How does a small helical protein grip a surface that mixes oily patches with charge? The target here, a TlpA family protein disulfide reductase from unclassified Gammaproteobacteria, presents a tryptophan and prolines alongside acidic and basic side chains. A binder has to cover the greasy parts while leaving the charged ones with water or a suitable partner. Every structure and binding outcome here comes from computation, not measurement.

The target sequence: MKISNYFLIAIGGAVIGAASGFAWRAYDDAGQPEVQTPVAAVRQVDVLPNFTYPDLDGRQRSNDEFADKVVVLNFWATWCPPCRKETPEFVALQEAFGGQVQFIGIAIDDEDPVREFADTYGVNYPLLLGDVDAVAMSRSLGNRYEGLPFTVVAKPGGSVVLRHTGGLERSQLEPLLRELINAG

The starting binder, 71 residues with three helices: QPQFMPQEIVREFLRRKGKGVSRREQRRFMRFMERYYRQFYRQQYGEDPSERDVRQFMRIMQKYFDFLLRQ

Predicted complex (target, then binder):
Amino acid sequence: MKISNYFLIAIGGAVIGAASGFAWRAYDDAGQPEVQTPVAAVRQVDVLPNFTYPDLDGRQRSNDEFADKVVVLNFWATWCPPCRKETPEFVALQEAFGGQVQFIGIAIDDEDPVREFADTYGVNYPLLLGDVDAVAMSRSLGNRYEGLPFTVVAKPGGSVVLRHTGGLERSQLEPLLRELINAG
Amino acid sequence: QPQFMPQEIVREFLRRKGKGVSRREQRRFMRFMERYYRQFYRQQYGEDPSERDVRQFMRIMQKYFDFLLRQ
Repeated sequence: MKISNYFLIAIGGAVIGAASGFAWRAYDDAGQPEVQTPVAAVRQVDVLPNFTYPDLDGRQRSNDEFADKVVVLNFWATWCPPCRKETPEFVALQEAFGGQVQFIGIAIDDEDPVREFADTYGVNYPLLLGDVDAVAMSRSLGNRYEGLPFTVVAKPGGSVVLRHTGGLERSQLEPLLRELINAG
Repeated sequence: QPQFMPQEIVREFLRRKGKGVSRREQRRFMRFMERYYRQFYRQQYGEDPSERDVRQFMRIMQKYFDFLLRQ
């Protein structure tokens, strides 16, 4: 029997809930830490901040390019299991709404894995290389626990109307998109 | 559905341990992060992740760890 299996058993319980406080406690055998999130008291931004990140062709892309569209901004990574599950839904929605809705993926990842992912999943919207710097931007948009995936929907002009932690399905997102398009 | 929050775990580790984390403690923490990813992946998909996926996850977690140390 291995010490690593005992350690895995303790961590396994934490992974089901995915609660960071529980996983930390399983790691730290000493003392009961209190998890405090001082960011929870900080006011979220209500408008998409200005951002510029390179796309897979090395071109710097900014949210200004999409100011006249409903923007679905998605923070994700190739190694993120729930991110993979939602990507086909986003591809389908981009195809259905492409004239008035723009999906944008901000990858917390490296270029080569993102390029391979884009080819494998047939991603039809911009994938931007946010690297680890983009984690702070996601927090300012309401991603208090830095979870992936994290999705923000904004009206034309950048006003935020949805902040969602975790995977999204077409049935959760499509009604909002139709409402936003029709209101405009 | 369960939240996948590996960056929060890295940030919380460094918040509690401080910037003086030993190399031994860092290696132990990174082994914990690898097991966290494998377990979450298996729970979510019923199969083990590829070793390439594990390496990429670990690379990004190390990069985020180093980024936070510089803050």

Each variant is built on the current lead, initially this starting binder, and compared with it.

In the binder's opening loop, Met5 rests on the target's Tyr145 and Gly147. Its Tyr64, in helix 3, lies against the target's Val132 and Val135 and hydrogen-bonds to Glu146. Would dropping M5V/Y64L from the panel mean missing a better binder?

Prediction: No, it binds about the same. Val5 only grazes its neighbors and Leu64 keeps just Val132, so the lost contacts appear dispensable. The lead stays.

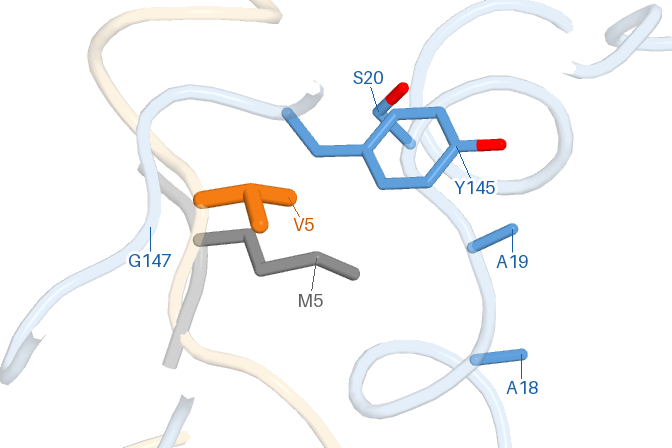
M5V near the target's Tyr145 and Gly147, with the old side chain gray, the new one orange and target residues blue. Dashes in these pictures mark polar contacts in a single prediction; the text follows the consensus of the predictions, so the two can differ.

The binder's Tyr37, in helix 2, touches the target's Trp79 and Pro81 and hydrogen-bonds to the Trp79 backbone. Its Ile60, in helix 3, sits against the target's Trp79 and Asp109. Is Y37W/I60D a stronger or weaker binder than the current lead?

Prediction: Much weaker, and it is discarded. Trp37 loses the hydrogen bond and Pro81, while the binder's Phe4 slips off the target's Cys80, Pro81 and Pro82. Asp60 hydrogen-bonds to Trp79 but brings negative charge close to Asp109 and Asp110. Repulsion is a plausible cause, though either substitution could be responsible.

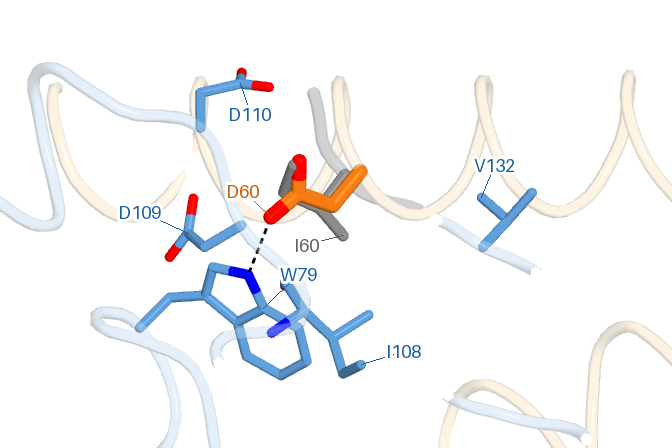
I60D among the target's Trp79, Asp109 and Asp110.

The binder's Met5 lies on the target's Tyr145 and Gly147, and its helix 3 residue Phe67 on Val132. Briefly, what does M5R/F67Y do for binding?

Prediction: Improves it, making this the current lead. Both new side chains keep the old partners, the binder shifts, and its Gln7 reaches the target's Glu146. Arginine and tyrosine can pack while offering polar tips to water, which may suit this surface, but the contacts do not clearly explain the gain.

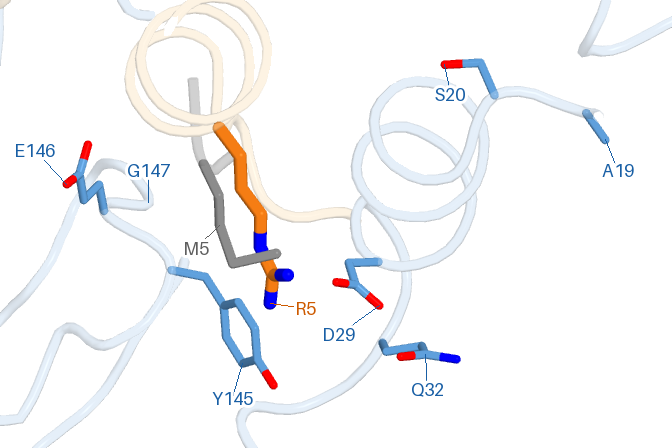
M5R with the target's Asp29, Tyr145 and Gly147.

The binder's Arg5 touches the target's Tyr145 and Gly147, and its Arg11, in helix 1, forms a salt bridge with Glu146 near the like-charged Arg139. Its Gln39, in helix 2, has no lasting contact, while Tyr64 meets the target's Val132, Val135 and Glu146. Does R5Q/R11A/Q39L/Y64K help or hurt?

Prediction: It hurts badly, so the lead stays. Gln5 keeps its neighbors, Ala11 loses touch, Leu39 brushes the target's Gly12, and Lys64 trades the valines for a salt bridge to Glu146. The binder moves, and its Lys63 loses a salt bridge to the target's Asp131. Disruption around Glu146 may contribute, but no single substitution can be blamed.

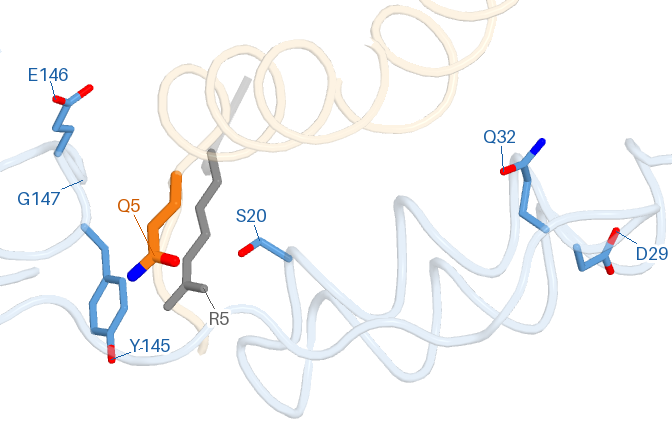
R5Q with the target's Asp29, Tyr145 and Gly147.

The binder's loop residue Phe4 covers the target's Trp79 through Pro82 and shares a backbone hydrogen bond with Leu148. Its Met61, in helix 3, touches Trp79, while Ile9 in helix 1 and Arg28 in helix 2 have no stable partners. What does F4I/I9V/R28M/M61E do to the interaction?

Prediction: Nothing notable, and the lead stays. Ile4 keeps Trp79 and the backbone bond, Val9 finds the target's Tyr27, and Met28 and Glu61 merely skim the surface. New hydrogen bonds from the binder's Gln1 and Gln3 may offset the lost packing.

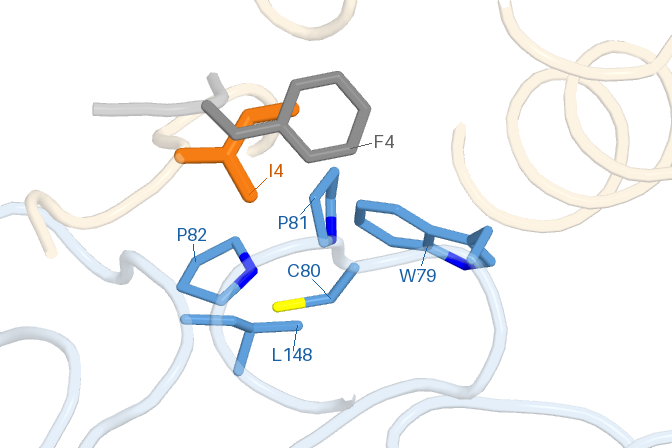
F4I with the target's Trp79, Cys80, Pro81, Pro82 and Leu148.

Neither the binder's loop residue Pro2 nor its Arg28 makes consistent contact with the target. Is P2A/R28Y predicted to strengthen or weaken binding?

Prediction: Neither, so the lead stays. Ala2 remains unengaged, and Tyr28 settles on the target's Ala19 and Ser20 in a shifted pose. This extra contact seems to be worth little.

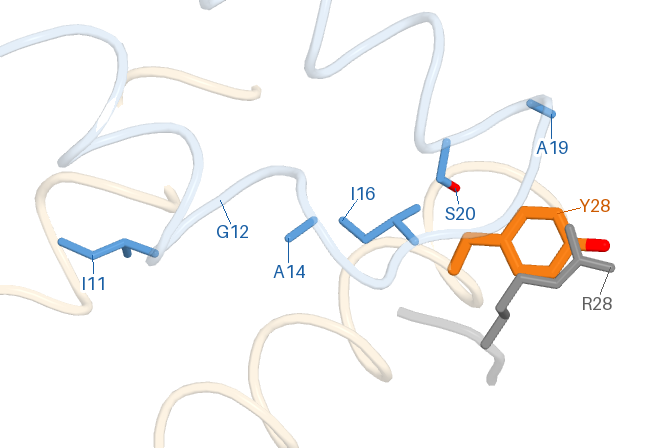
R28Y near the target's Ala19 and Ser20.

The binder's Gln7, in helix 1, lies against the target's Glu146 and Leu148. Its Tyr41, in helix 2, touches the target's Pro81 and hydrogen-bonds to Arg84. Would leaving out Q7L/Y41F mean missing a better binder?

Prediction: Yes, it binds better and becomes the current lead. The pose adjusts, with Leu7 on Leu148 and Phe41 on Pro81, while their polar contacts disappear. Both target partners are nonpolar, so covering them without stripping water from an amide or hydroxyl may be favorable. The two substitutions cannot be credited separately.

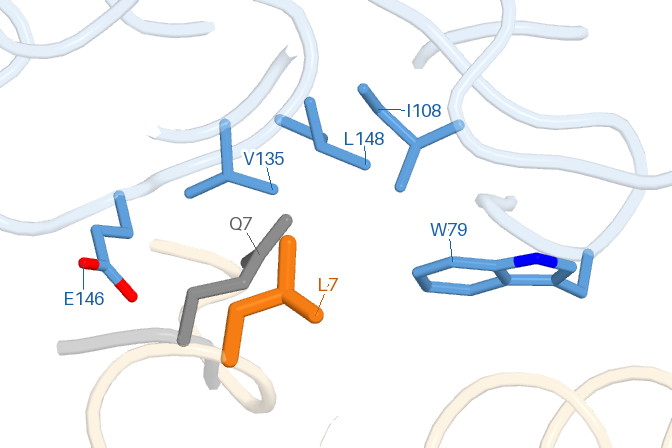
Q7L with the target's Trp79, Ile108, Glu146 and Leu148.

The binder's Arg11 pairs with the target's Glu146 near Arg139, and its Phe32, in helix 2, now touches the target's Ile11. Is R11N/F32G stronger or weaker than the current lead?

Prediction: Neither, about on par, and the lead stays. Gly32 loses contact, while Asn11 hydrogen-bonds to Glu146 with no charge to repel Arg139. A neutral polar partner may be enough here.

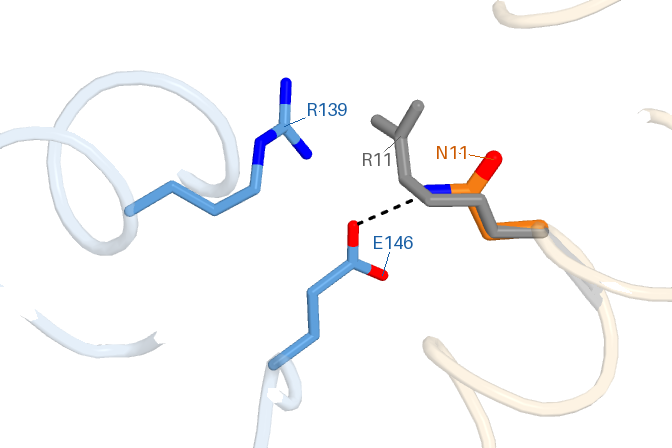
R11N with the target's Arg139 and Glu146, the old binder laid onto the new pose.

The binder's Glu8, in helix 1, rests on the target's Tyr145, while its Arg31, in helix 2, has no regular contact. In short, how does E8R/R31L affect binding?

Prediction: Little effect, so the lead stays. Arg8 still lies on Tyr145, Leu31 remains unengaged, and the binder's Leu7 picks up the target's Ile108. The sign of the charge at position 8 seems to matter little.

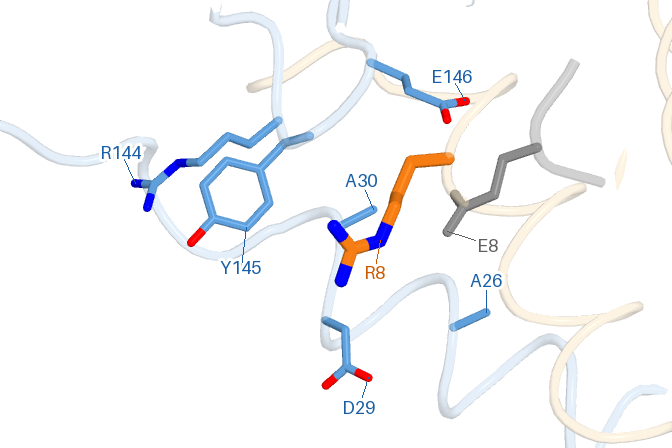
E8R near the target's Asp29, Tyr145 and Glu146.

With the binder's Glu8 on the target's Tyr145 and its helix 2 residue Phe29 on the target's Ile11, does E8Q/F29L help or hurt?

Prediction: Neither, and the lead stays. Gln8 keeps Tyr145, Leu29 loses contact, and the binder's Tyr45 gains the target's Arg84. The ring at position 29 appears unnecessary.

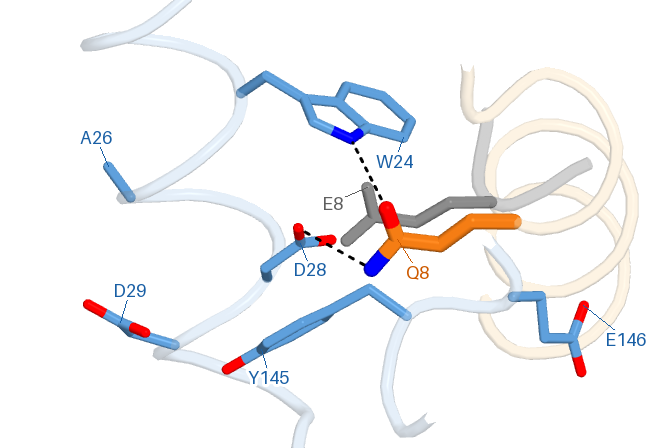
E8Q near the target's Tyr145 and Glu146.

The binder's Arg28 and Phe29 now touch the target's Phe7 and Ile11, respectively. What does R28V/F29V do to the interaction?

Prediction: It holds about steady, and the lead stays. Val28 grazes Ile11 and Val29 has no lasting partner, suggesting that this end of the target provides little anchorage.

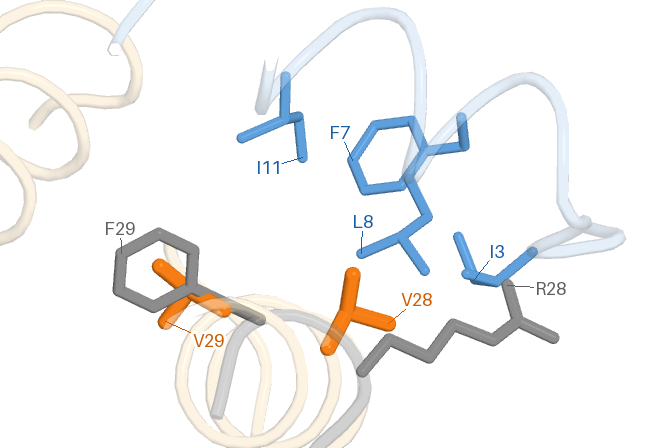
R28V/F29V near the target's Phe7 and Ile11.

The binder's Glu8, Arg28 and Phe29 touch the target's Tyr145, Phe7 and Ile11, respectively. Its Tyr45, in helix 2, lies on the target's Pro81 and Lys85 and hydrogen-bonds to the Pro81 backbone. Is E8G/R28E/F29L/Y45M predicted to strengthen or weaken binding?

Prediction: Strengthen it, and this becomes the current lead. Gly8 and Glu28 make only glancing contact, Leu29 has no steady partner, and Met45 keeps Pro81 and Lys85 without the hydrogen bond. As the binder resettles, its Phe41 gains the target's Arg84, Gln44 makes a backbone hydrogen bond with Lys85, and Gln56 meets Trp79. Flexible methionine may let helix 2 seat better, but no variant isolates it.

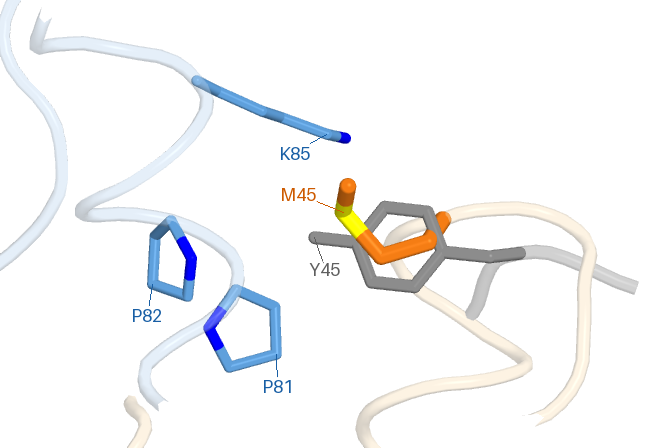
Y45M with the target's Pro81, Pro82 and Lys85.

The binder's Phe32 now just brushes the target's Trp24, and its Arg52, in helix 3, forms a salt bridge with the target's Glu116. Would skipping F32M/R52Q mean missing a better binder?

Prediction: No, it binds about as well, and the lead stays. Met32 finds the target's Phe22, while Gln52 hardly reaches Glu116. The salt bridge may be worth little, as is common for pairs exposed to water.

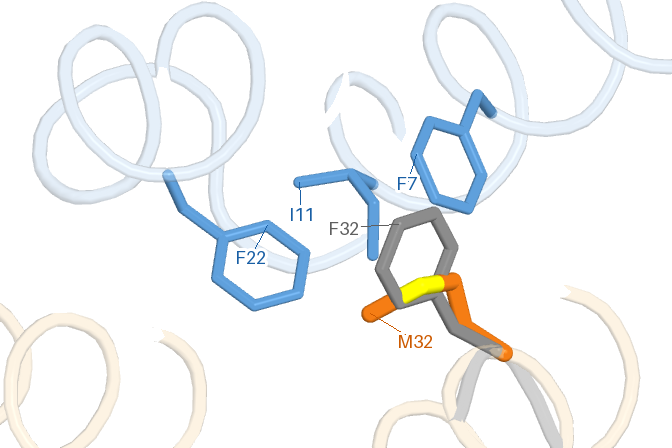
F32M near the target's Phe7, Ile11 and Phe22, the old binder laid onto the new pose.

The binder's Phe13, in helix 1, now lacks a stable contact, while its Arg52 pairs with the target's Glu116. Is F13I/R52W the stronger or weaker binder?

Prediction: Neither, so the lead stays. Ile13 nestles against the target's Phe22, Ala23 and Ala26, and Trp52 skims Pro113 and Glu116. The binder's Gln56 loses the target's Trp79, Asp109 and Asp110, so gains and losses may cancel.

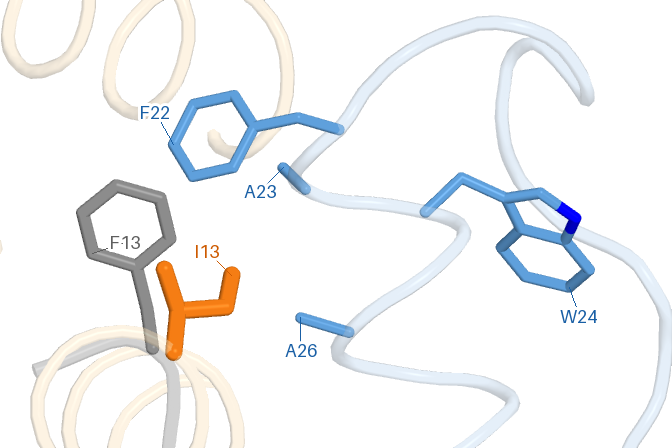
F13I with the target's Phe22, Ala23 and Ala26.

The binder's Met45 covers the target's Pro81 and Lys85, and its Tyr64 meets Val132, Val135 and Glu146. Briefly, what does M45V/Y64Q mean for binding?

Prediction: Little change, and the lead stays. Val45 keeps only Pro81, Gln64 makes faint contact, and the binder's Phe41 and Gln44 lose their recent gains. The contacts do not explain this tolerance, which cautions against crediting those gains for the earlier improvement.

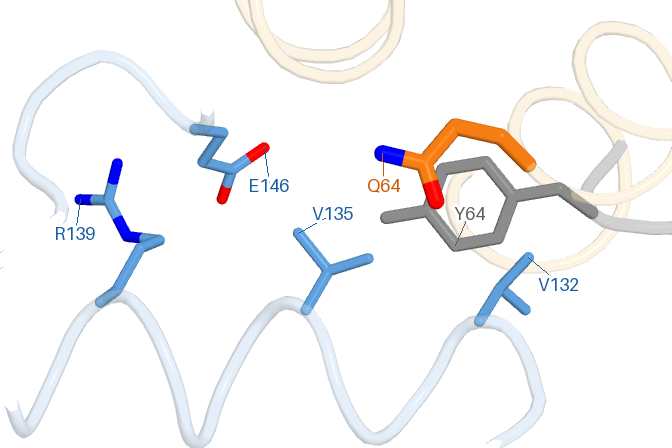
Y64Q with the target's Val132, Val135 and Glu146.

In the binder's helix 3, Gln56, Phe57 and Ile60 all touch the target's Trp79. Gln56 also meets Pro113 and hydrogen-bonds to Asp109 and Asp110, Ile60 touches Asp109, and the binder's Tyr67 lies on the target's Val132 and Asp133. Does Q56N/F57Y/I60V/Y67E help or hurt?

Prediction: Neither, and the lead stays. Asn56 keeps only Pro113, and Glu67 holds Val132 despite the nearby negative charge of Asp133. Tyr57 and Val60 still cover Trp79, which may be what matters most.

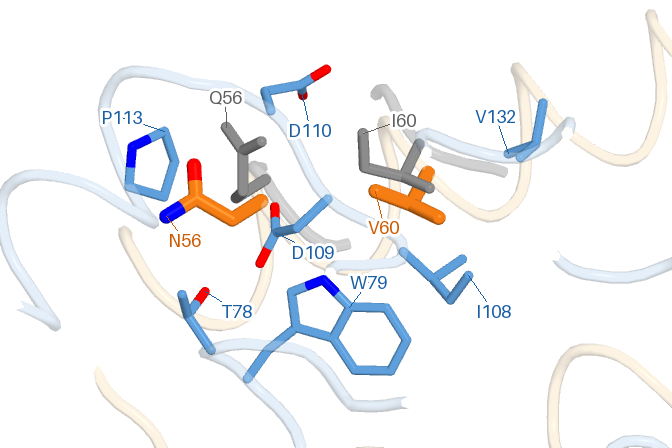
I60V/Q56N with the target's Trp79, Asp109, Asp110 and Pro113.

The best design overall carries M5R/Q7L/E8G/R28E/F29L/Y41F/Y45M/F67Y. It is predicted to bind far better than the start, with a confidently modelled interface.

Its sequence: QPQFRPLGIVREFLRRKGKGVSRREQRELMRFMERYYRQFFRQQMGEDPSERDVRQFMRIMQKYFDYLLRQ

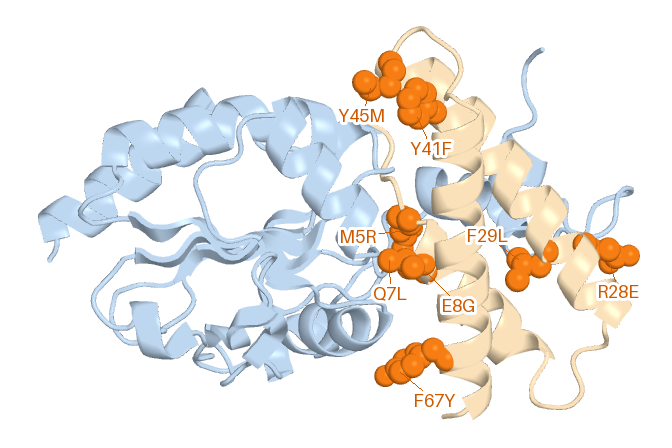
The final complex, with the target pale blue, the binder pale orange and side chains that differ from the start as orange spheres.

The predictions favor nonpolar cover for the target's Trp79, Pro81 and Leu148. The binder supplies it through Phe4, Pro6 and Leu7 near its beginning, Tyr37, Phe40, Phe41 and Met45 in helix 2, and Phe57, Ile60 and Met61 in helix 3. Smaller hydrophobic residues are tolerated at positions 4, 45 and 60, at least in the combinations tried.

Around that core, the modelled binder meets charge with complementary partners. Its Arg5 pairs with the target's Asp29, Arg11 with Glu146, Asp53 with Arg84, Arg59 with Asp110, and Lys63 with Asp110 and Asp131. A neutral hydrogen-bonding residue also seems to serve at position 11, while binder positions 8, 28, 29, 32 and 52 accept varied side chains.

The clearest things to avoid, inferred from combined substitutions, are an acid at binder position 60, giving up Tyr37's backbone hydrogen bond, and removing the polar side chain at position 11 while placing lysine at 64.